Designing a nanobody against an ASCH domain-containing protein

The target is an ASCH domain-containing protein from Levilactobacillus spicheri, possibly a single domain of it: MTIDSFWHQFRIHHPAITTDTYDAYMLGAEGDVATADHLAALIKAGTKTATTSAYDLYGPDEPLPRVGEYSIVLDGHHQPVCVTQTVVVETVPFLQVSAEHAYHEGEGTRGLKEWRQVHREFFRQEYAASHRPFDEHHLPCVCEVFRVLD

The starting binder is a nanobody (VHH) of 124 residues: QVQLQESGGGLVQPGGSLRLSCAASGRTSSTGGMGWFRQAPGKGREFVASIYLLVGEIDYTDSVKGRFTISRDNAKNTMYLQMNNLKPEDTATYYCARAARDRYPFKEEDITHWGQGTQVTVSS

Folding the sequences together gives this model.
Amino acid sequence: MTIDSFWHQFRIHHPAITTDTYDAYMLGAEGDVATADHLAALIKAGTKTATTSAYDLYGPDEPLPRVGEYSIVLDGHHQPVCVTQTVVVETVPFLQVSAEHAYHEGEGTRGLKEWRQVHREFFRQEYAASHRPFDEHHLPCVCEVFRVLD
Amino acid sequence: QVQLQESGGGLVQPGGSLRLSCAASGRTSSTGGMGWFRQAPGKGREFVASIYLLVGEIDYTDSVKGRFTISRDNAKNTMYLQMNNLKPEDTATYYCARAARDRYPFKEEDITHWGQGTQVTVSS
Repeated sequence: MTIDSFWHQFRIHHPAITTDTYDAYMLGAEGDVATADHLAALIKAGTKTATTSAYDLYGPDEPLPRVGEYSIVLDGHHQPVCVTQTVVVETVPFLQVSAEHAYHEGEGTRGLKEWRQVHREFFRQEYAASHRPFDEHHLPCVCEVFRVLD
Repeated sequence: QVQLQESGGGLVQPGGSLRLSCAASGRTSSTGGMGWFRQAPGKGREFVASIYLLVGEIDYTDSVKGRFTISRDNAKNTMYLQMNNLKPEDTATYYCARAARDRYPFKEEDITHWGQGTQVTVSS
């Protein structure tokens, strides 16, 4: 099913949603099909309702997520899985990300310690790929909470 | 950082064909979209065609469907617009456009980089 067809079918079931604007994205590292499939399944199941990105890695013309925006989550083969709507956006230092946010990320034990270990390594690799120095004490995180629709 | 260079415009008779090219240089990503907008004298800039880089999804404005074909050569980092059966109402300056974000549909407000424009004139 194409992204456009998936959005059209979604709107049939949600007639109060009149916008034709949405994002589409795939989760995980580039080329990691297994992770993209896993994270998309967690979102569809309602287990994962939050995600975290590095503020400093947004491009100069790349807008941050905004409350009310719709997104189509793609699996590792670029197939649409579900629609989400952003309900909270907050930028906080990495070491101040709450246990509640880590729980809603829905991964592993859902604990803050594991979340920090996993995301420290993930962001370290992202900063290295961008040729930027990594410092977890100066790492503003864009913390997004979303609700799952269809 | 991203620079867009159009080519292939010119003067053509009605029913003729042209092929526009847009070469992208500088730092580019595998996400977002590219497309074409056009502006006729005294009119606003309007969407013509788009292609998204990750999923390859293509869209056209209704007035060009079946006549124009957008494509991309990833190896050359170049986008093309094949324009067939050209009509006088296709006369415009054609702009290559780049959106960094995978946001749908492809809208002027989301464009991060513009080319300089290339003139297409359809006249007998």

Residues are numbered sequentially along each chain, without an antibody numbering scheme. All structures and binding effects here come from computation, and none is measured.

The site includes a stretch of target loop and strand from D20 to A24, along with I3 in a helix, E69 in a strand, and D61, P63 and H78 in loops. It is rich in acidic side chains. The binder reaches it through two of its binding loops. In CDR3, R101 and R103 form salt bridges with target D23 and E69, while D102 and Y104 hydrogen bond to the target's backbone. In CDR2, L54 and V55 rest against target H78.

Every swap is made in the binder. Each variant is built on and compared with the baseline, the best design so far, which at first is the starting sequence.

1. Problem: Does E57Q+P105H, in CDR2 and CDR3 respectively, cost us anything in binding to the target? Solution: Yes, a great deal of predicted binding is lost. In the baseline, E57 hydrogen bonds to the backbone of target D4, and P105 lies against target D20. The variant cannot be placed reliably, so its contacts are unknown. Removing a proline could loosen CDR3, and glutamine drops the charge at 57, but neither swap can be blamed individually. The baseline stays.

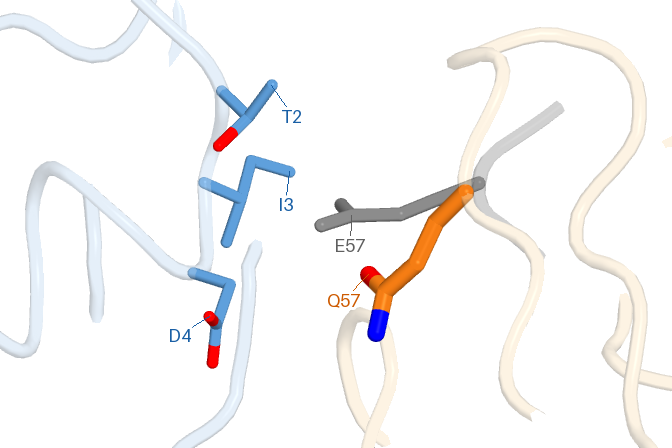
E57Q near target T2, I3 and D4, with the variant laid onto the earlier design's pose; in the close-ups, old side chains are gray, new ones orange and target residues blue. These views use one predicted model apiece and draw its polar contacts as dashes; the text counts only contacts that most of the models share.

2. Problem: If we swap in E57D+I58T, both in CDR2, does the binder hold onto the target any differently? Solution: Yes, it is predicted to hold on better. The shorter D57 keeps the negative charge but gives up the hydrogen bond to target D4 and only grazes target I3. Position 58 makes no lasting contact as either isoleucine or threonine. Elsewhere, binder A100 now meets target E62, while P105 leaves target D20. This suggests a small change in how the binder sits, though the credit cannot be divided between the swaps. Both enter the baseline.

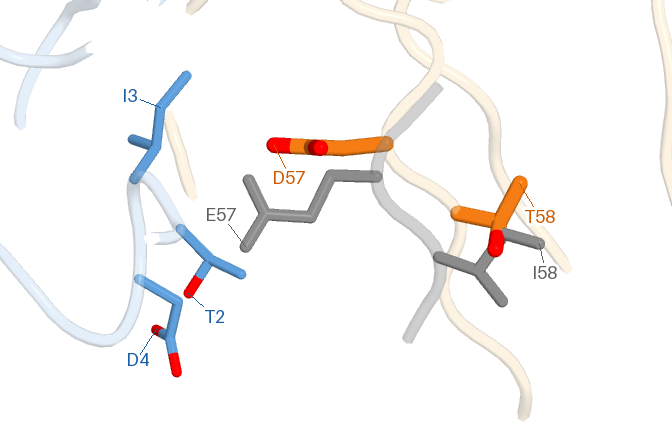
E57D+I58T, shown with target T2, I3 and D4.

3. Problem: If T112S went into CDR3, would the complex with the target be more or less stable? Solution: It is modelled as about equally stable. T112 sits against target D61, and serine does the same. The swap keeps the hydroxyl and removes only a methyl group, which apparently adds little here. The baseline keeps T112.

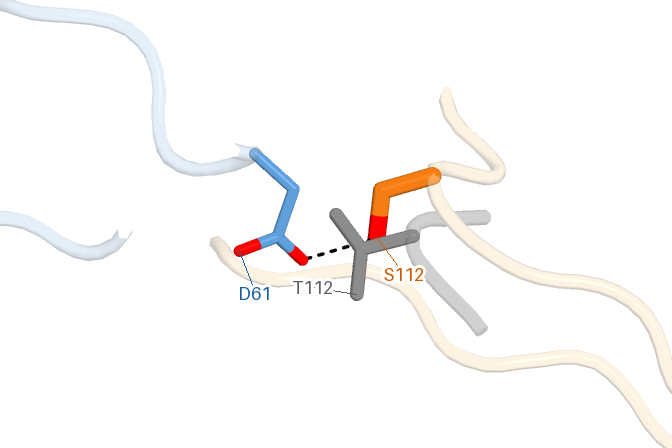
T112S beside target D61.

4. Problem: If we introduced Y104F in CDR3, should we expect the binder to improve? Solution: No, expect a steep decline. Y104 nestles against target I3, Y22 and A24, and its backbone hydrogen bonds with that of Y22. Phenylalanine preserves all of this, so the contacts do not explain the loss. The only chemical difference is the tyrosine hydroxyl, which we can infer matters even though no target partner for it is evident. Y104 stays.

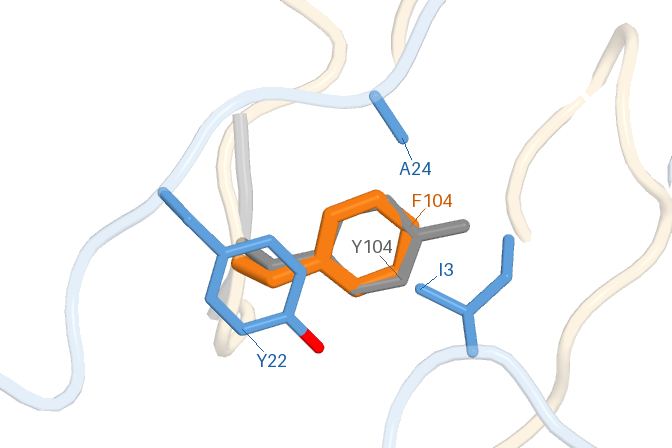
Y104F among target I3, Y22 and A24.

5. Problem: Is L54P+Y104I, in CDR2 and CDR3, tolerated without loss of affinity? Solution: No, predicted affinity falls sharply. The baseline has L54 against target H78 and Y104 against target I3, Y22 and A24, whereas the variant settles into no trustworthy arrangement. Proline restricts the backbone, and isoleucine is greasy but offers neither a flat ring nor a hydroxyl. Either could do the damage, and neither is kept.

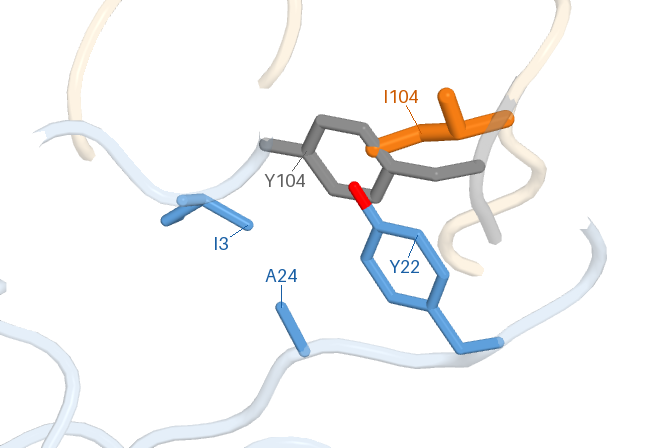
Y104I with target I3, Y22 and A24, the variant laid onto the earlier design's pose.

6. Problem: How does L54W+D57N, both in CDR2, fare against the target compared with the baseline? Solution: It is predicted to fare worse. Where leucine meets target H78, tryptophan lies against target M26 and E30 instead. N57 loses the faint touch that aspartate has with target I3, and binder V55 also comes away from I3. A large ring may nudge CDR2 out of position, although the lost charge at 57 could contribute too. The baseline is unchanged.

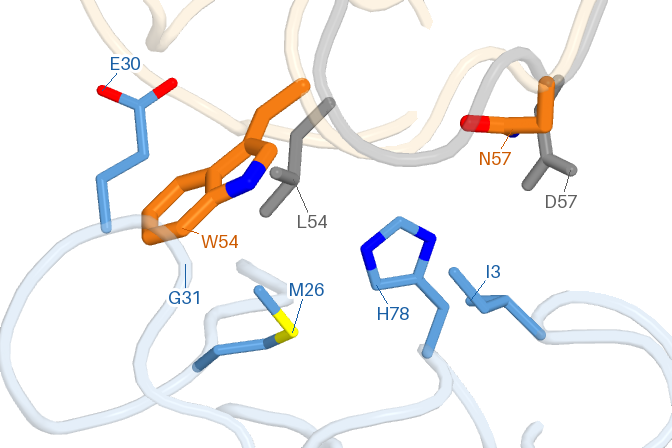
L54W+D57N with target I3, M26, E30, G31 and H78.

7. Problem: Does L54I+Y104N, in CDR2 and CDR3, cost us anything in binding? Solution: Yes, the computed loss is large, and no dependable model of the complex emerges. Isoleucine is a modest change to the leucine that meets target H78, moving the branch closer to the backbone. Asparagine is more drastic, putting a short polar amide where a ring covers target I3, Y22 and A24. That makes Y104N the likelier cause, but this pair cannot establish it. Both swaps are dropped.

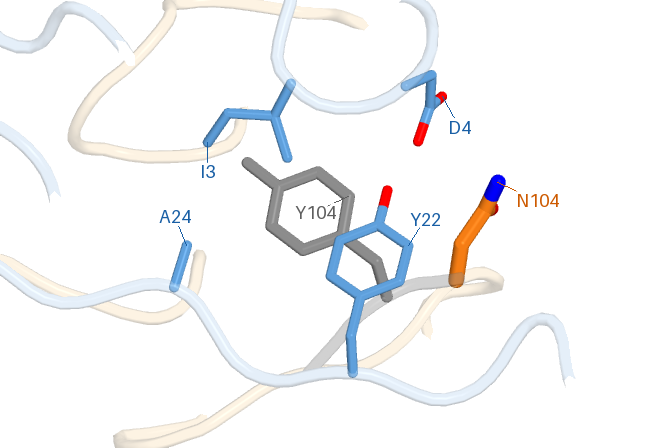
Y104N with target I3, D4, Y22 and A24.

8. Problem: If we swap in V55T+T112S, in CDR2 and CDR3, does the binder hold on any differently? Solution: Not really; the predicted hold is about the same. V55 fits against target I3 and H78, while T55 only brushes those residues and target L74. S112 again keeps the contact with target D61. Threonine has nearly the shape of valine, which may be why its added polarity is tolerated. Since T112S is neutral alone, V55T is probably close to neutral too. Neither is carried forward.

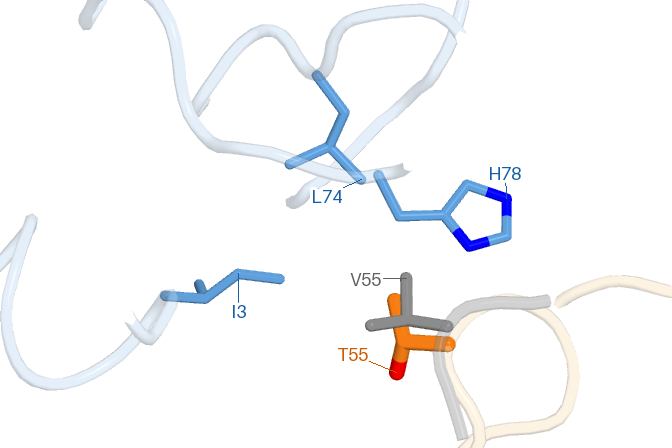
V55T near target I3, L74 and H78.

9. Problem: If Y104N alone went into CDR3, would the complex be more or less stable? Solution: It is predicted to be far less stable. With the tyrosine gone from target I3, Y22 and A24, the binder's position becomes uncertain. This swap is therefore enough to account for variant 7, and the effect of L54I remains unknown. Asparagine can form hydrogen bonds, but presumably lacks the reach and surface to stand in for tyrosine. The baseline keeps Y104.

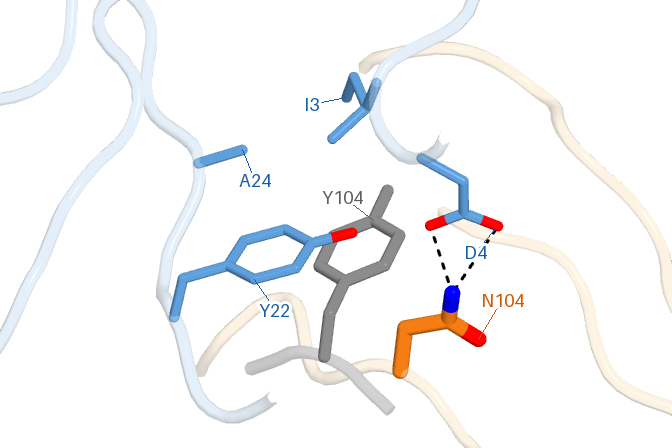
Y104N as a single swap, shown with target I3, D4, Y22 and A24.

10. Problem: If we introduced L54Y in CDR2, should we expect the binder to improve? Solution: No, expect a large decline. Tyrosine trades leucine's contact with target H78 for target M26 and E30, and binder V55 loses touch with target I3. Tryptophan produces the same pattern in variant 6, but here there is no second swap. A bulky aromatic side chain seems to suit this spot poorly, so L54 remains.

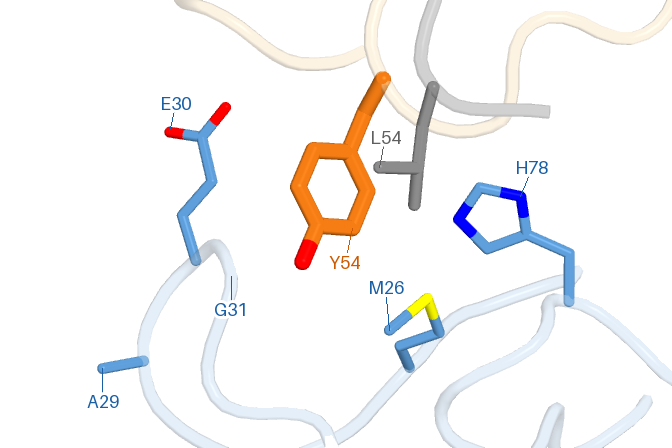
L54Y with target M26, A29, E30, G31 and H78.

11. Problem: Is R27W, in CDR1, tolerated without loss of affinity? Solution: Yes, it is tolerated, with predicted affinity about unchanged. In the baseline, R27 hydrogen bonds to target S130, outside the main site, whereas tryptophan makes no consistent contact. Losing both the bond and the positive charge to so little effect suggests that this contact is peripheral. With nothing gained, the baseline keeps R27.

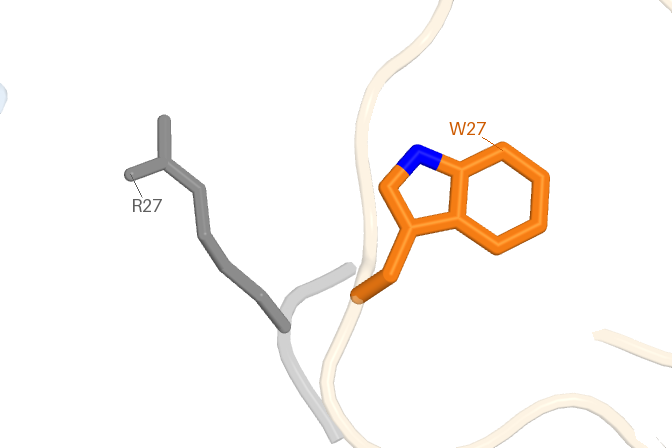
R27W, with the old binder laid onto the new pose and no target residue close enough to draw.

12. Problem: How does S29F, in CDR1, fare against the target compared with the baseline? Solution: It fares better in the prediction. Neither serine nor phenylalanine stays in contact with the target, so the contacts offer no explanation. Many antibody heavy chains have a phenylalanine around this position that tucks inward and supports CDR1. Something similar could happen here, but that is conjecture. S29F joins E57D+I58T in the baseline.

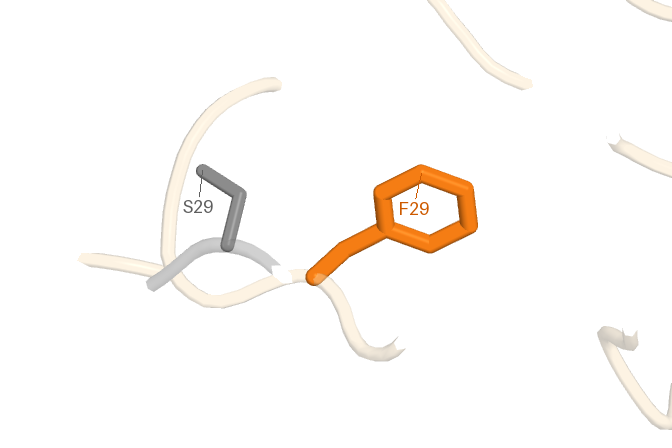
S29F, with no target residue near enough to be drawn.

13. Problem: Does V55W, in CDR2, cost us anything in binding? Solution: Yes, predicted binding is much weaker. Valine meets target I3 and H78. Tryptophan keeps those contacts and spreads onto target A24, Y25, M26 and L74, while binder D57 presses closer to I3. Touching more of the target is thus no guarantee of a better design. Given that the valine-sized threonine is tolerated, the likely trouble is crowding, perhaps near target A24, where CDR3 also docks. V55 stays.

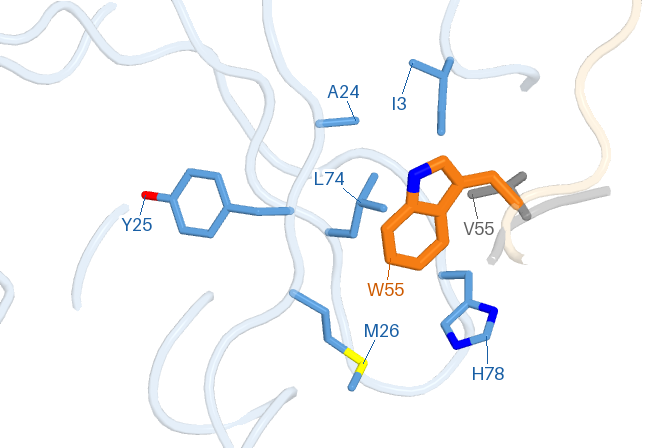
V55W among target I3, A24, Y25, M26, L74 and H78.

14. Problem: If we swap in D57N+Y104K, in CDR2 and CDR3, does the binder hold on any differently? Solution: Yes, it is predicted to lose much of its hold, and its placement is unreliable. D57 has only a glancing contact with target I3 to lose, whereas Y104 has its seat on target I3, Y22 and A24. Lysine might seem a match for an acidic target, but this patch offers hydrocarbon surface that probably suits a ring better. Earlier results point to Y104K, although D57N is not tested alone. Neither is adopted.

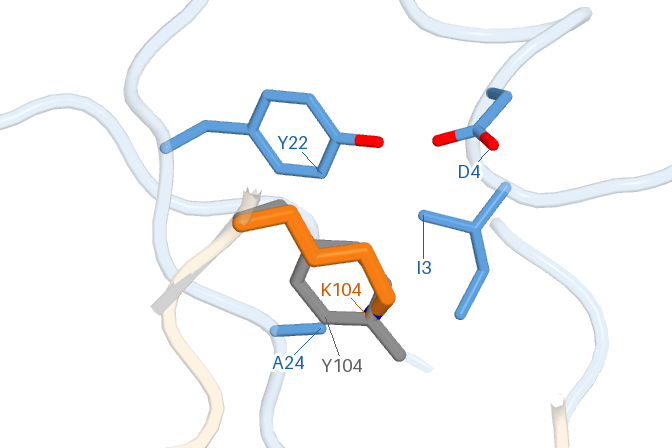
Y104K with target I3, D4, Y22 and A24.

15. Problem: If L54Y went into CDR2 now that the baseline carries F29, would the complex be more or less stable? Solution: It is computed to be much less stable. This time tyrosine keeps leucine's contact with target H78 and also reaches target M26. Separation from H78 therefore cannot be the whole explanation for variant 10. The size or shape of the ring is a more consistent inference, and L54 is retained.

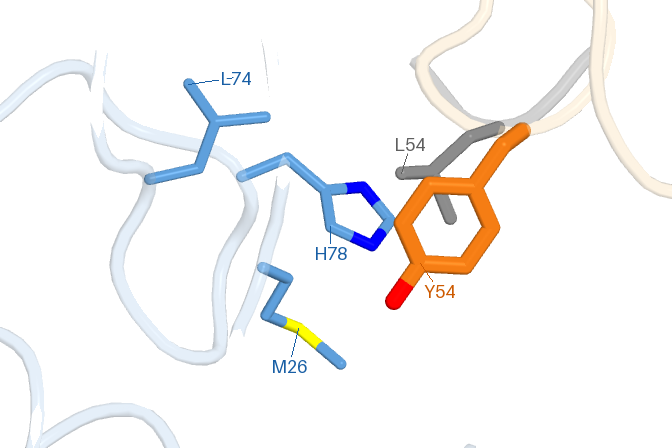
L54Y with target M26, L74 and H78.

16. Problem: If we introduced Y104N into CDR3 of the baseline carrying F29, should we expect improvement? Solution: No, expect a severe decline. Once more, replacing the ring that rests on target I3, Y22 and A24 leaves no credible bound arrangement. Whatever F29 contributes, it does not make up for the missing tyrosine. The baseline stands.

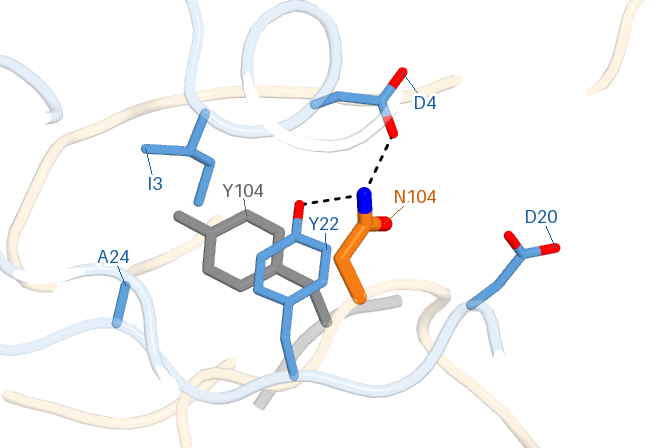
Y104N with target I3, D4, D20, Y22 and A24.

17. Problem: Is D102S, in CDR3, tolerated without loss of affinity? Solution: Yes, and predicted affinity even improves. Aspartate and serine make the same backbone-to-backbone hydrogen bond with target A24, so the gain does not come from a new contact at this position. Position 102 lies between the arginines that pair with target D23 and E69. Removing a negative charge so near those acids plausibly eases repulsion. D102S enters the baseline.

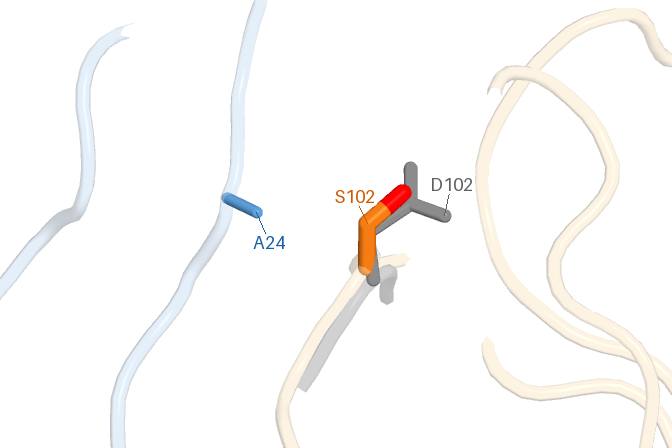
D102S beside target A24.

The best design overall carries S29F+E57D+I58T+D102S: QVQLQESGGGLVQPGGSLRLSCAASGRTFSTGGMGWFRQAPGKGREFVASIYLLVGDTDYTDSVKGRFTISRDNAKNTMYLQMNNLKPEDTATYYCARAARSRYPFKEEDITHWGQGTQVTVSS

It is predicted to bind far better than the starting nanobody, and its interface is modelled with confidence. The CDR3 salt bridges and backbone pairing persist. Binder S30 also hydrogen bonds to target E30, and the backbone of L54 to target H78.

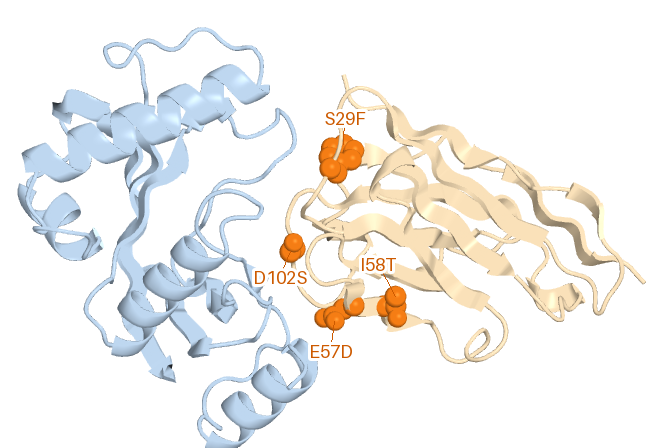
The whole final complex, with the target in pale blue, the binder in pale orange and side chains that differ from the start as orange spheres.

For this target, the predictions favor a CDR3 that pairs its backbone with target Y22 and A24 and places a tyrosine, specifically, at 104. Every variant that replaces it does far worse, even with phenylalanine. At 102 they favor neutral serine over aspartate. R101 and R103 supply positive charge to target D23 and E69, and K107 hydrogen bonds to target T21, though these three are never varied and their importance is inferred from contacts alone.

In CDR2, the predictions favor leucine at 54 and a compact side chain at 55, valine or probably threonine, beside target H78 and I3. They also favor D57 with T58 as a pair, and F29 in CDR1, although these gains have no clear explanation in direct contact. Position 112 accepts threonine or serine, and 27 accepts arginine or tryptophan. The changes to avoid are large aromatic rings at 54 or 55, a negative charge at 102, and loss of either the ring or the hydroxyl of Y104.